The target was a DUF402 domain-containing protein from Microbacterium, possibly just one domain of it. Its binding site combined an acidic helical stretch with a neighbouring patch of aromatic, aliphatic and basic side chains.

Target sequence: MNLYLVRNPEGVPVWVAFESDEKHLYTYVQNTGKFHLNAGLHEDFYFDHTMRYEPVDQQAAEAAILSGVGRRDERAFVHIIERYRRDLEALSPETVFGHTLNRS

The binder was a nanobody (VHH) of 118 residues, starting from: EVQLVESGGGLVQPGGSLRLSCAASGFTFSEYIMSWVRQAPGKGLEWIGRIGPDGTTKYNPSLQSLVTISRDNSKNTLYLQMNSLRAEDTATYYCARRESSDTGEFYWGQGTTVTVSS

Modelled complex:
Amino acid sequence: MNLYLVRNPEGVPVWVAFESDEKHLYTYVQNTGKFHLNAGLHEDFYFDHTMRYEPVDQQAAEAAILSGVGRRDERAFVHIIERYRRDLEALSPETVFGHTLNRS
Amino acid sequence: EVQLVESGGGLVQPGGSLRLSCAASGFTFSEYIMSWVRQAPGKGLEWIGRIGPDGTTKYNPSLQSLVTISRDNSKNTLYLQMNSLRAEDTATYYCARRESSDTGEFYWGQGTTVTVSS
């Protein structure tokens, strides 16, 4: 299980990412509550290296999600969020972590 | 609103060639790096390459002899030329633009499917 906290160049956490065994990179999107394939971050993760990728364990990943990492502004990103909501290949936290994501 | 619409996919014989197009709207196309990505059935995403505003390209080394990325800024159109196609090139092909600012996310289309089969 490959989990990352993704920070932008300014050091701000922007995503929790999951790399599958098949080399698919997903990011948790707060607005949908699911992990979505992120092809742009894939390009950066493997080729451009402009973001910072901190390997984290499951507990750290869950804590970041619960604190709000991965929220997109609905007004600024309305059509991206609509696309995420229609994404039939999104992964639930149960699939990624093996259990439901609950507040603690 | 940002829209990327891929076209030109279809059935092609092994050894054939195909040109995919991506019509872009809702942003100043000429200012953005544009990318192509593909996903074969049951496989992970494979980055094909990208082209900058000035026409400078970068390619996945494993594909660089097979593909050429170009753009026509006057038509807001991105192209992918593929040659010497083989069965393993069967995939859904996606046109993508990096979201501006600090997230690294793509805006990307629904894809166009290329099937290489006799």

Residues are numbered sequentially along each chain, with no antibody scheme. Nothing here was measured: every structure and every outcome is a prediction.

On the target, the acidic stretch carried E43, D44 and D48, next to the small residues A39 and G40, while the neighbouring patch included W15, R72, I80 and Y84. The starting binder reached both with CDR3, helped by CDR1, CDR2 and the framework. Each trial was made on the running best and compared with it.

Trial 1 was E31D+G104H+Y107R. Binder E31 had no steady contact, G104 made a backbone hydrogen bond with target L41, and Y107 lay against target H79 and I80. This form was predicted to grip the target more tightly, and became the running best. H104 kept the backbone bond, packed against target L41, D44 and M51, and hydrogen-bonded to T50. D31 stayed clear of the target and R107 retained only H79. Filling the space beside the glycine probably helped, though no mutation was isolated.

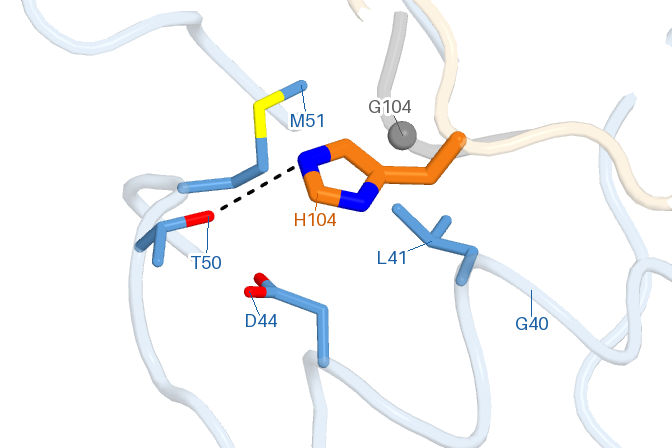
G104H is shown with target G40, L41, D44, T50 and M51, with the old side chain in gray, the new one in orange and target residues in blue. Here and below, any dashes link polar atoms that lie close in one sampled model; only those that persist from model to model count as bonds in the text.

Trial 2, F106L, replaced a CDR3 ring that rested on target A39, G40 and E43. With leucine in the sequence, computed affinity was about unchanged, and the mutation was not kept. L106 still covered A39 and G40 but no longer reached E43, and binder S35 and T103 lost hydrogen bonds to target E43 and R72. Hydrophobic cover over the two small residues was apparently enough.

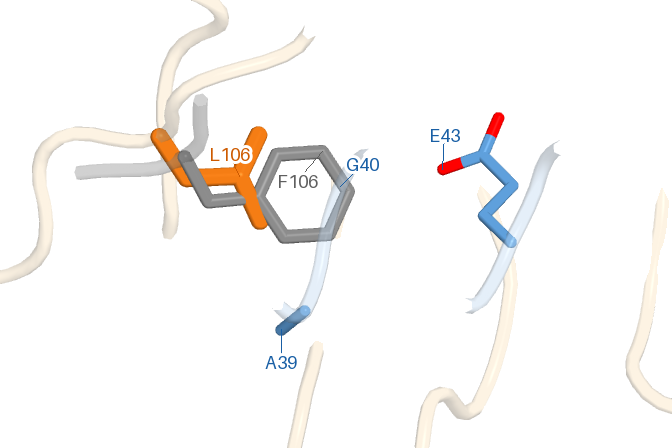
F106L is shown with target A39, G40 and E43.

Trial 3 was R98Q+D102L+R107N. Binder R98 formed a salt bridge with target E43, D102 grazed N8, V14 and M51, and R107 leaned on H79. The variant came out far behind the running best in the prediction. Q98 had no steady contact, L102 and N107 only brushed the target, and binder S35 and T103 lost their holds on E43 and R72. Removing a positive charge beside the acidic helix was a plausible cost, but could not be separated from the other changes.

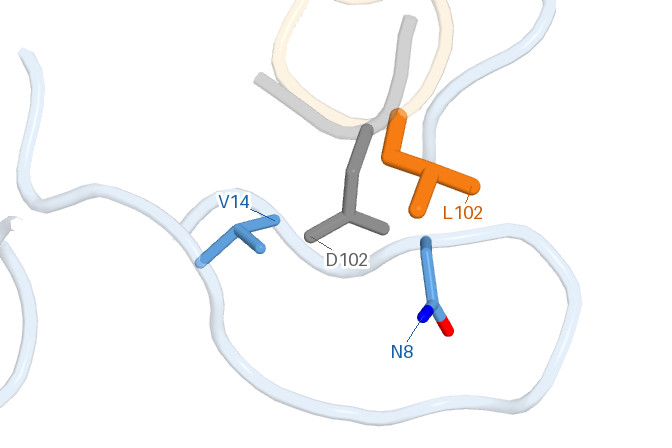
D102L is shown with target N8 and V14.

Trial 4 was E99M+E105W+R107H. Binder E99 touched target I80, and R107 touched H79. Binder E105 sat against W15 and I80, with a salt bridge to R72 and a hydrogen bond to Y84. The substitutions greatly reduced predicted affinity. The binder could not be placed reliably on the target, so no contacts were available to explain the result.

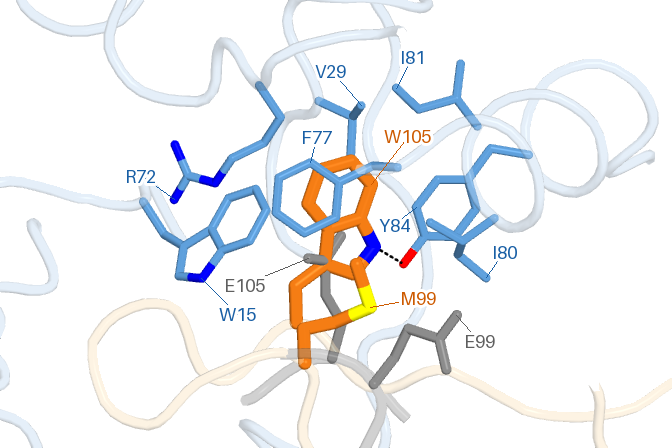
E105W and E99M are shown with target W15, V29, R72, F77, I80, I81 and Y84.

Trial 5 made E105W alone, replacing the glutamate paired with target R72 and Y84. With the running best as the baseline, it lowered modelled affinity. The tryptophan packed widely, against target W15, V29, R72, F77, I80, I81 and Y84, and still hydrogen-bonded to Y84. However, R72 lost both its salt bridge and its hydrogen bond with binder T103. Extra hydrophobic contact seemingly did not repay the loss of the charge pair.

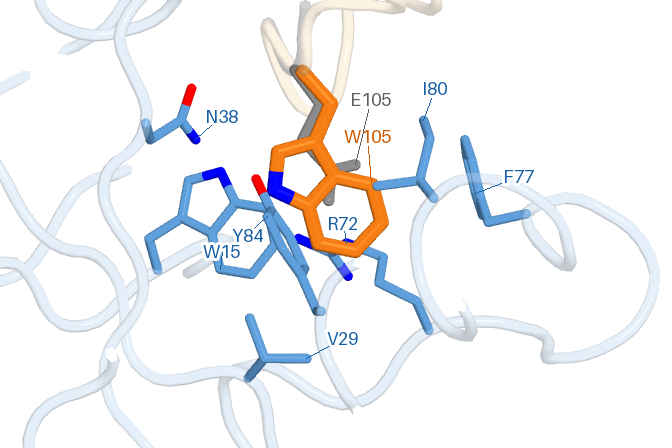
E105W is shown with target W15, V29, N38, R72, F77, I80 and Y84.

Trial 6 was H104P+F106L+R107Y. Binder H104 contacted target L41, D44, T50 and M51, F106 covered A39, G40 and E43, and R107 touched H79. The combination weakened predicted binding. P104 made broad contact but lacked the hydrogen bonds to L41 and T50, and neighbouring T103 lost its bonds to target W15 and R72. L106 kept A39 and G40, while Y107 added I80. Since F106L alone had been neutral, lost hydrogen bonding around the proline was a reasonable suspect.

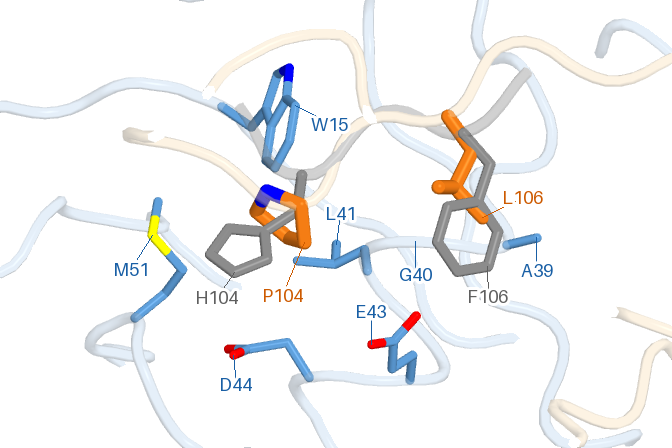
H104P and F106L are shown with target W15, A39, G40, L41, E43, D44 and M51.

Trial 7, I33K, changed a CDR1 residue that had no steady target contact. The I33K form was predicted to hold the target more tightly, and was carried forward. The lysine formed salt bridges with target E43 and D48. Its long, positive side chain probably helped by reaching acids that isoleucine could not pair with.

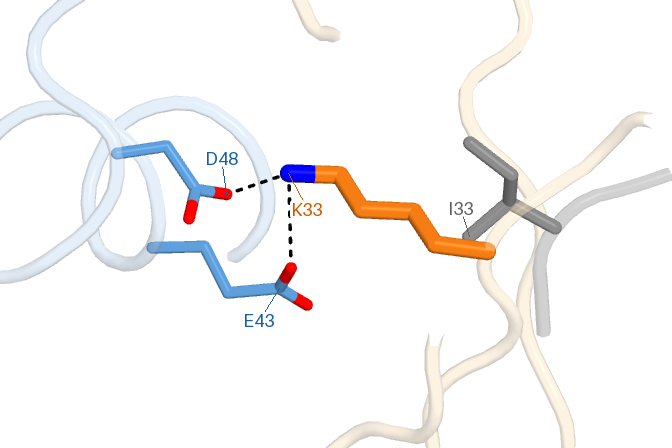
I33K is shown with target E43 and D48.

Trial 8 was P53T+T56D+E99I. Binder P53 and T56, in CDR2, had no steady contact, while E99 hydrogen-bonded to target H79 and touched I80. Once these mutations were in the sequence, computed affinity was much higher, and all three were kept. I99 packed against I80, T53 and D56 remained off the target, and binder R107 lost a hydrogen bond to H79. An aliphatic side chain may suit I80 better than a carboxylate does, but the contacts did not explain so large a gain.

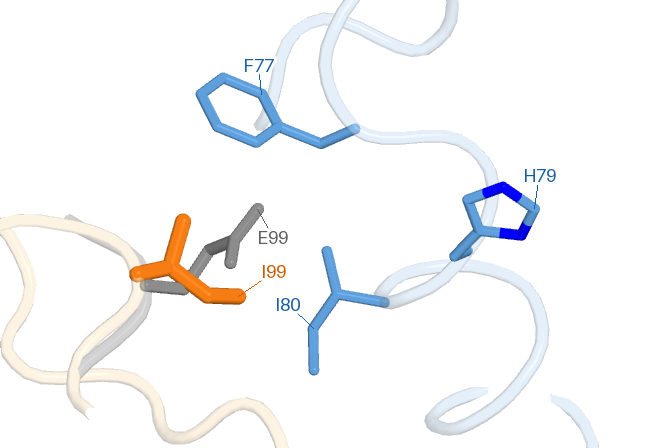
E99I is shown with target F77, H79 and I80.

Trial 9 was D56K+H104P+R107Y. Binder D56 had no steady contact, H104 lay against target G40, L41, D44 and M51 and bonded to T50, and R107 only skimmed R83. The prediction put the variant far behind the running best. P104 kept the packing, adding W15 and a backbone bond with L41, but lost T50. K56 stayed clear of the target and Y107 grazed A76. Binder K33 lost its bridge to E43, and T103 again lost its backbone bond to W15, suggesting that proline may have distorted the loop.

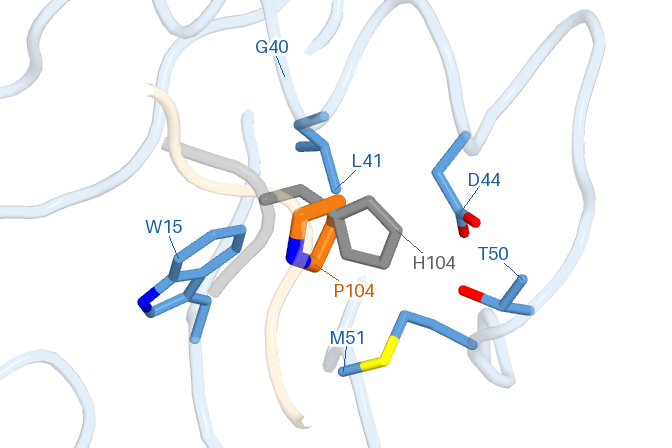
H104P is shown with target W15, G40, L41, D44, T50 and M51.

Trial 10 was R50K+Y59W+H104A. Binder R50 touched target E43 and formed a salt bridge with D48, Y59 brushed F47, and H104 occupied its site beside T50. The substitutions sharply reduced expected affinity. K50 preserved the arginine's contacts, W59 had no steady contact, and binder K58 came off F47. A104 reached only G40 and L41, giving up D44, T50 and M51. That loss may have mattered most, although the CDR2 changes could have contributed.

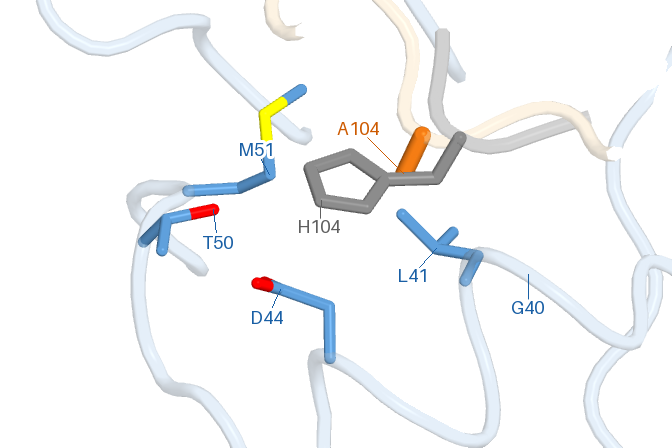
H104A is shown with target G40, L41, D44, T50 and M51.

Trial 11 was S35Y+I99L+R107W. Binder S35 hydrogen-bonded to target E43, I99 rested on I80, and R107 lightly touched R83. Relative to the running best, the set lowered modelled affinity by a wide margin. L99 kept I80 and W107 met H79. Y35 pressed against E43 without the hydrogen bond, and binder K33 and W47 also lost their polar links to that glutamate. The bulky ring may have crowded the network around E43.

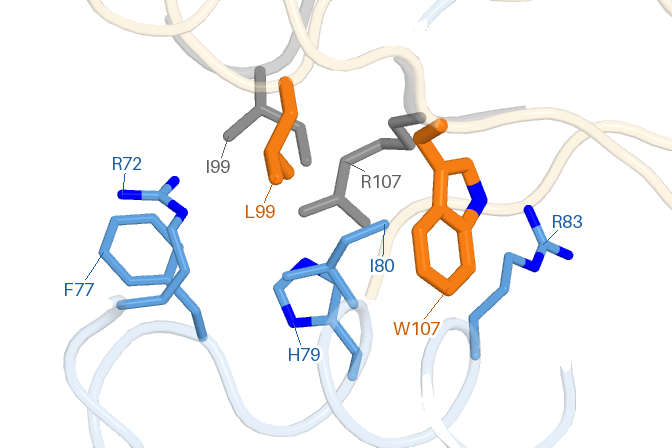
I99L and R107W are shown with target R72, F77, H79, I80 and R83.

Trial 12 was D102I+T103R+E105D. Binder D102 sat near the like charge of target E10. T103 touched W15 and R72, with a backbone bond to W15, and E105 engaged W15, R72, I80 and Y84. The combination greatly weakened predicted binding, and no reliable bound arrangement emerged. Placing an arginine near target R72 while shortening its acidic partner could have been unfavorable, but no contacts were available to confirm this.

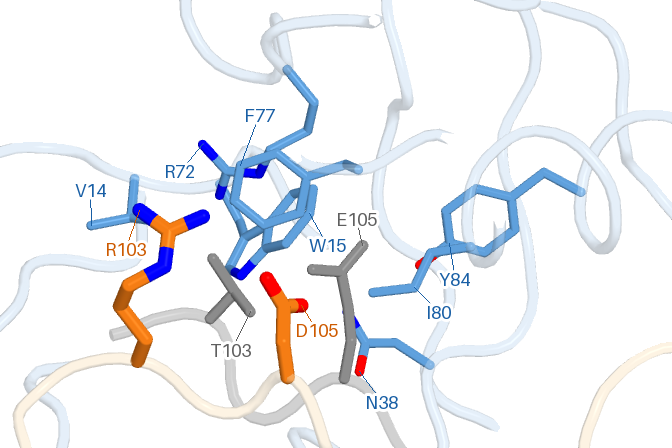
T103R and E105D are shown with target V14, W15, N38, R72, F77, I80 and Y84.

Trial 13 was R50K+H104L+F106A. Binder R50 contacted target E43 and D48, H104 bonded to T50 amid its packing contacts, and F106 covered A39 and G40. This form was predicted to grip the target far less tightly. K50 formed salt bridges with both acids, and L104 kept the histidine's packing but not its hydrogen bond. A106 left A39 and G40, and binder S35 lost its bond to E43. Uncovering the helix and losing hydrogen bonds were both plausible causes.

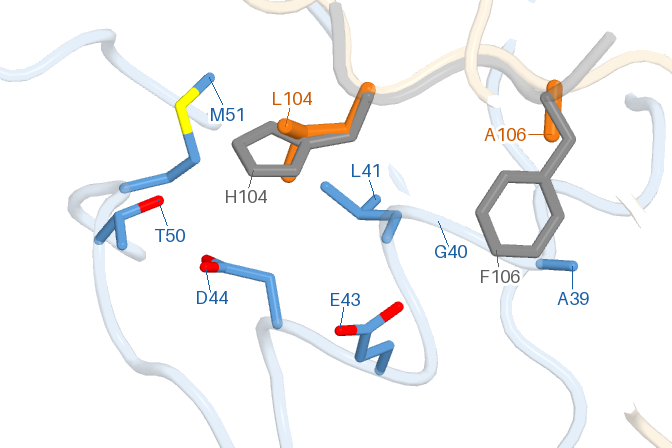
H104L and F106A are shown with target A39, G40, L41, E43, D44, T50 and M51.

Trial 14, K33H, replaced the lysine that bridged target E43 and D48. With histidine in place, computed affinity was lower. H33 scarcely reached D48, and although binder R98 picked up salt bridges to both acids, this apparently did not compensate. Histidine is shorter and mostly uncharged, so this result, like that for isoleucine, pointed to a need for reach and positive charge.

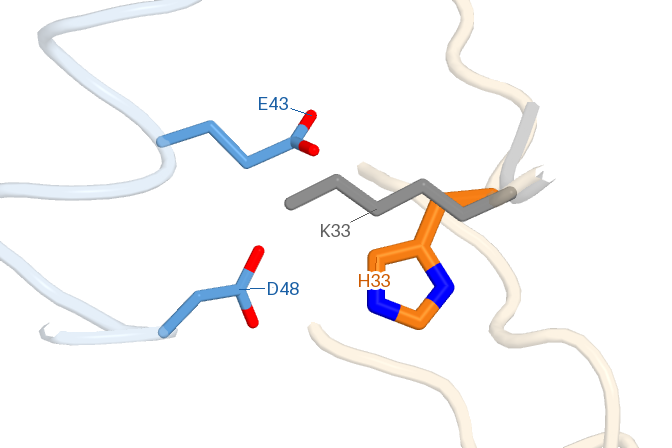
K33H is shown with target E43 and D48.

Trial 15, F106Y, added a hydroxyl to the ring lying over target A39 and G40. It was predicted to fall far behind the running best. Y106 kept that packing and gained a hydrogen bond to E43, and further polar contacts appeared elsewhere, so the contacts did not explain the drop. Given that leucine had been tolerated, burying a polar group here may have been costly.

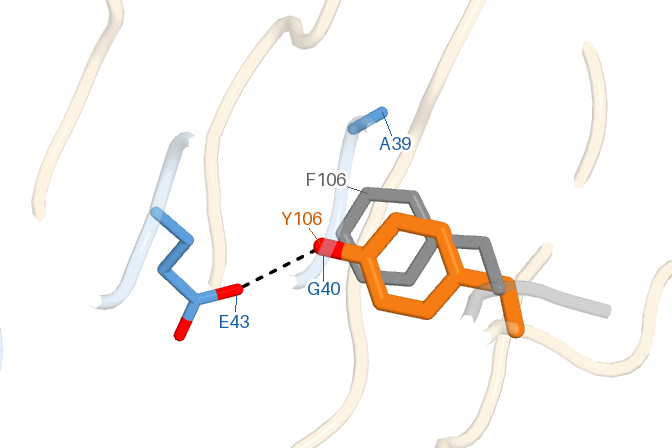
F106Y is shown with target A39, G40 and E43.

Trial 16, E105Q, neutralized the glutamate that touched target W15 and I80 and paired with R72 and Y84. The substitution strongly reduced predicted affinity. Q105 lay against W15 and F77 with neither the salt bridge nor the hydrogen bond, and binder I99 and T103 came away from I80 and R72. A new salt bridge from binder K43 to target E89 did not make up the difference. Together with E105W, this suggested that the negative charge anchored this part of CDR3.

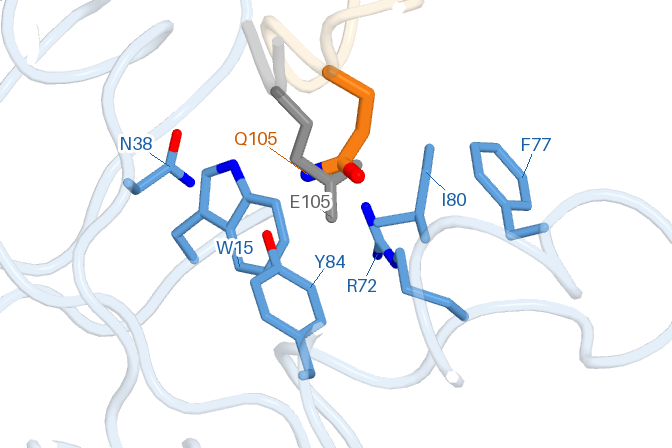
E105Q is shown with target W15, N38, R72, F77, I80 and Y84.

The best design overall came from trial 8 and carried E31D+I33K+P53T+T56D+E99I+G104H+Y107R. It was predicted to bind far better than the starting nanobody, and its interface was modelled with confidence.

Final sequence: EVQLVESGGGLVQPGGSLRLSCAASGFTFSDYKMSWVRQAPGKGLEWIGRIGTDGDTKYNPSLQSLVTISRDNSKNTLYLQMNSLRAEDTATYYCARRISSDTHEFRWGQGTTVTVSS

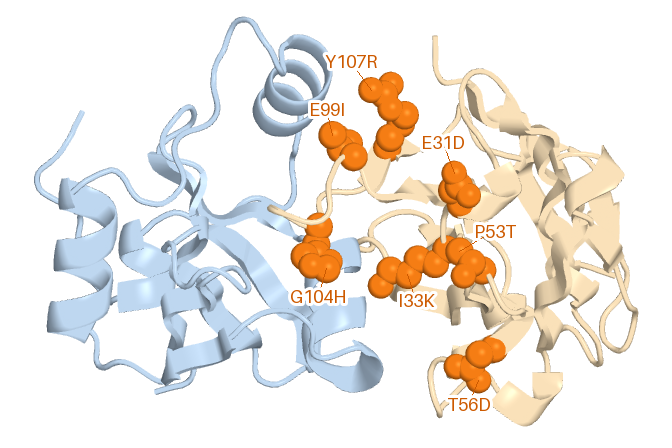
The whole final complex is shown with the target in pale blue, the binder in pale orange and the side chains that differ from the start as orange spheres.

The predictions favored a binder that met each half of the site with the opposite charge. Single mutations gave the clearest support to lysine at binder position 33, facing target E43 and D48, and glutamate at 105, facing R72 and Y84. They also supported a nonpolar phenylalanine or leucine at 106, over A39 and G40. Combined mutations pointed less firmly to histidine at 104, which both packed and bonded to T50, an aliphatic residue at 99 against I80, and a small hydrogen-bonding residue at 35 beside E43. Binder W47, R50 and K58 added contacts along the acidic helix, while T103 held W15 and R72, and W108 rested on R83.

The predictions disfavored removing the charge at binder position 33 or 105, or adding a hydroxyl at 106. More tentatively, they argued against proline, alanine or leucine at 104, alanine at 106 and bulk at 35. Keeping the charge pairs and their surrounding hydrogen bonds appeared to matter more than adding contacts.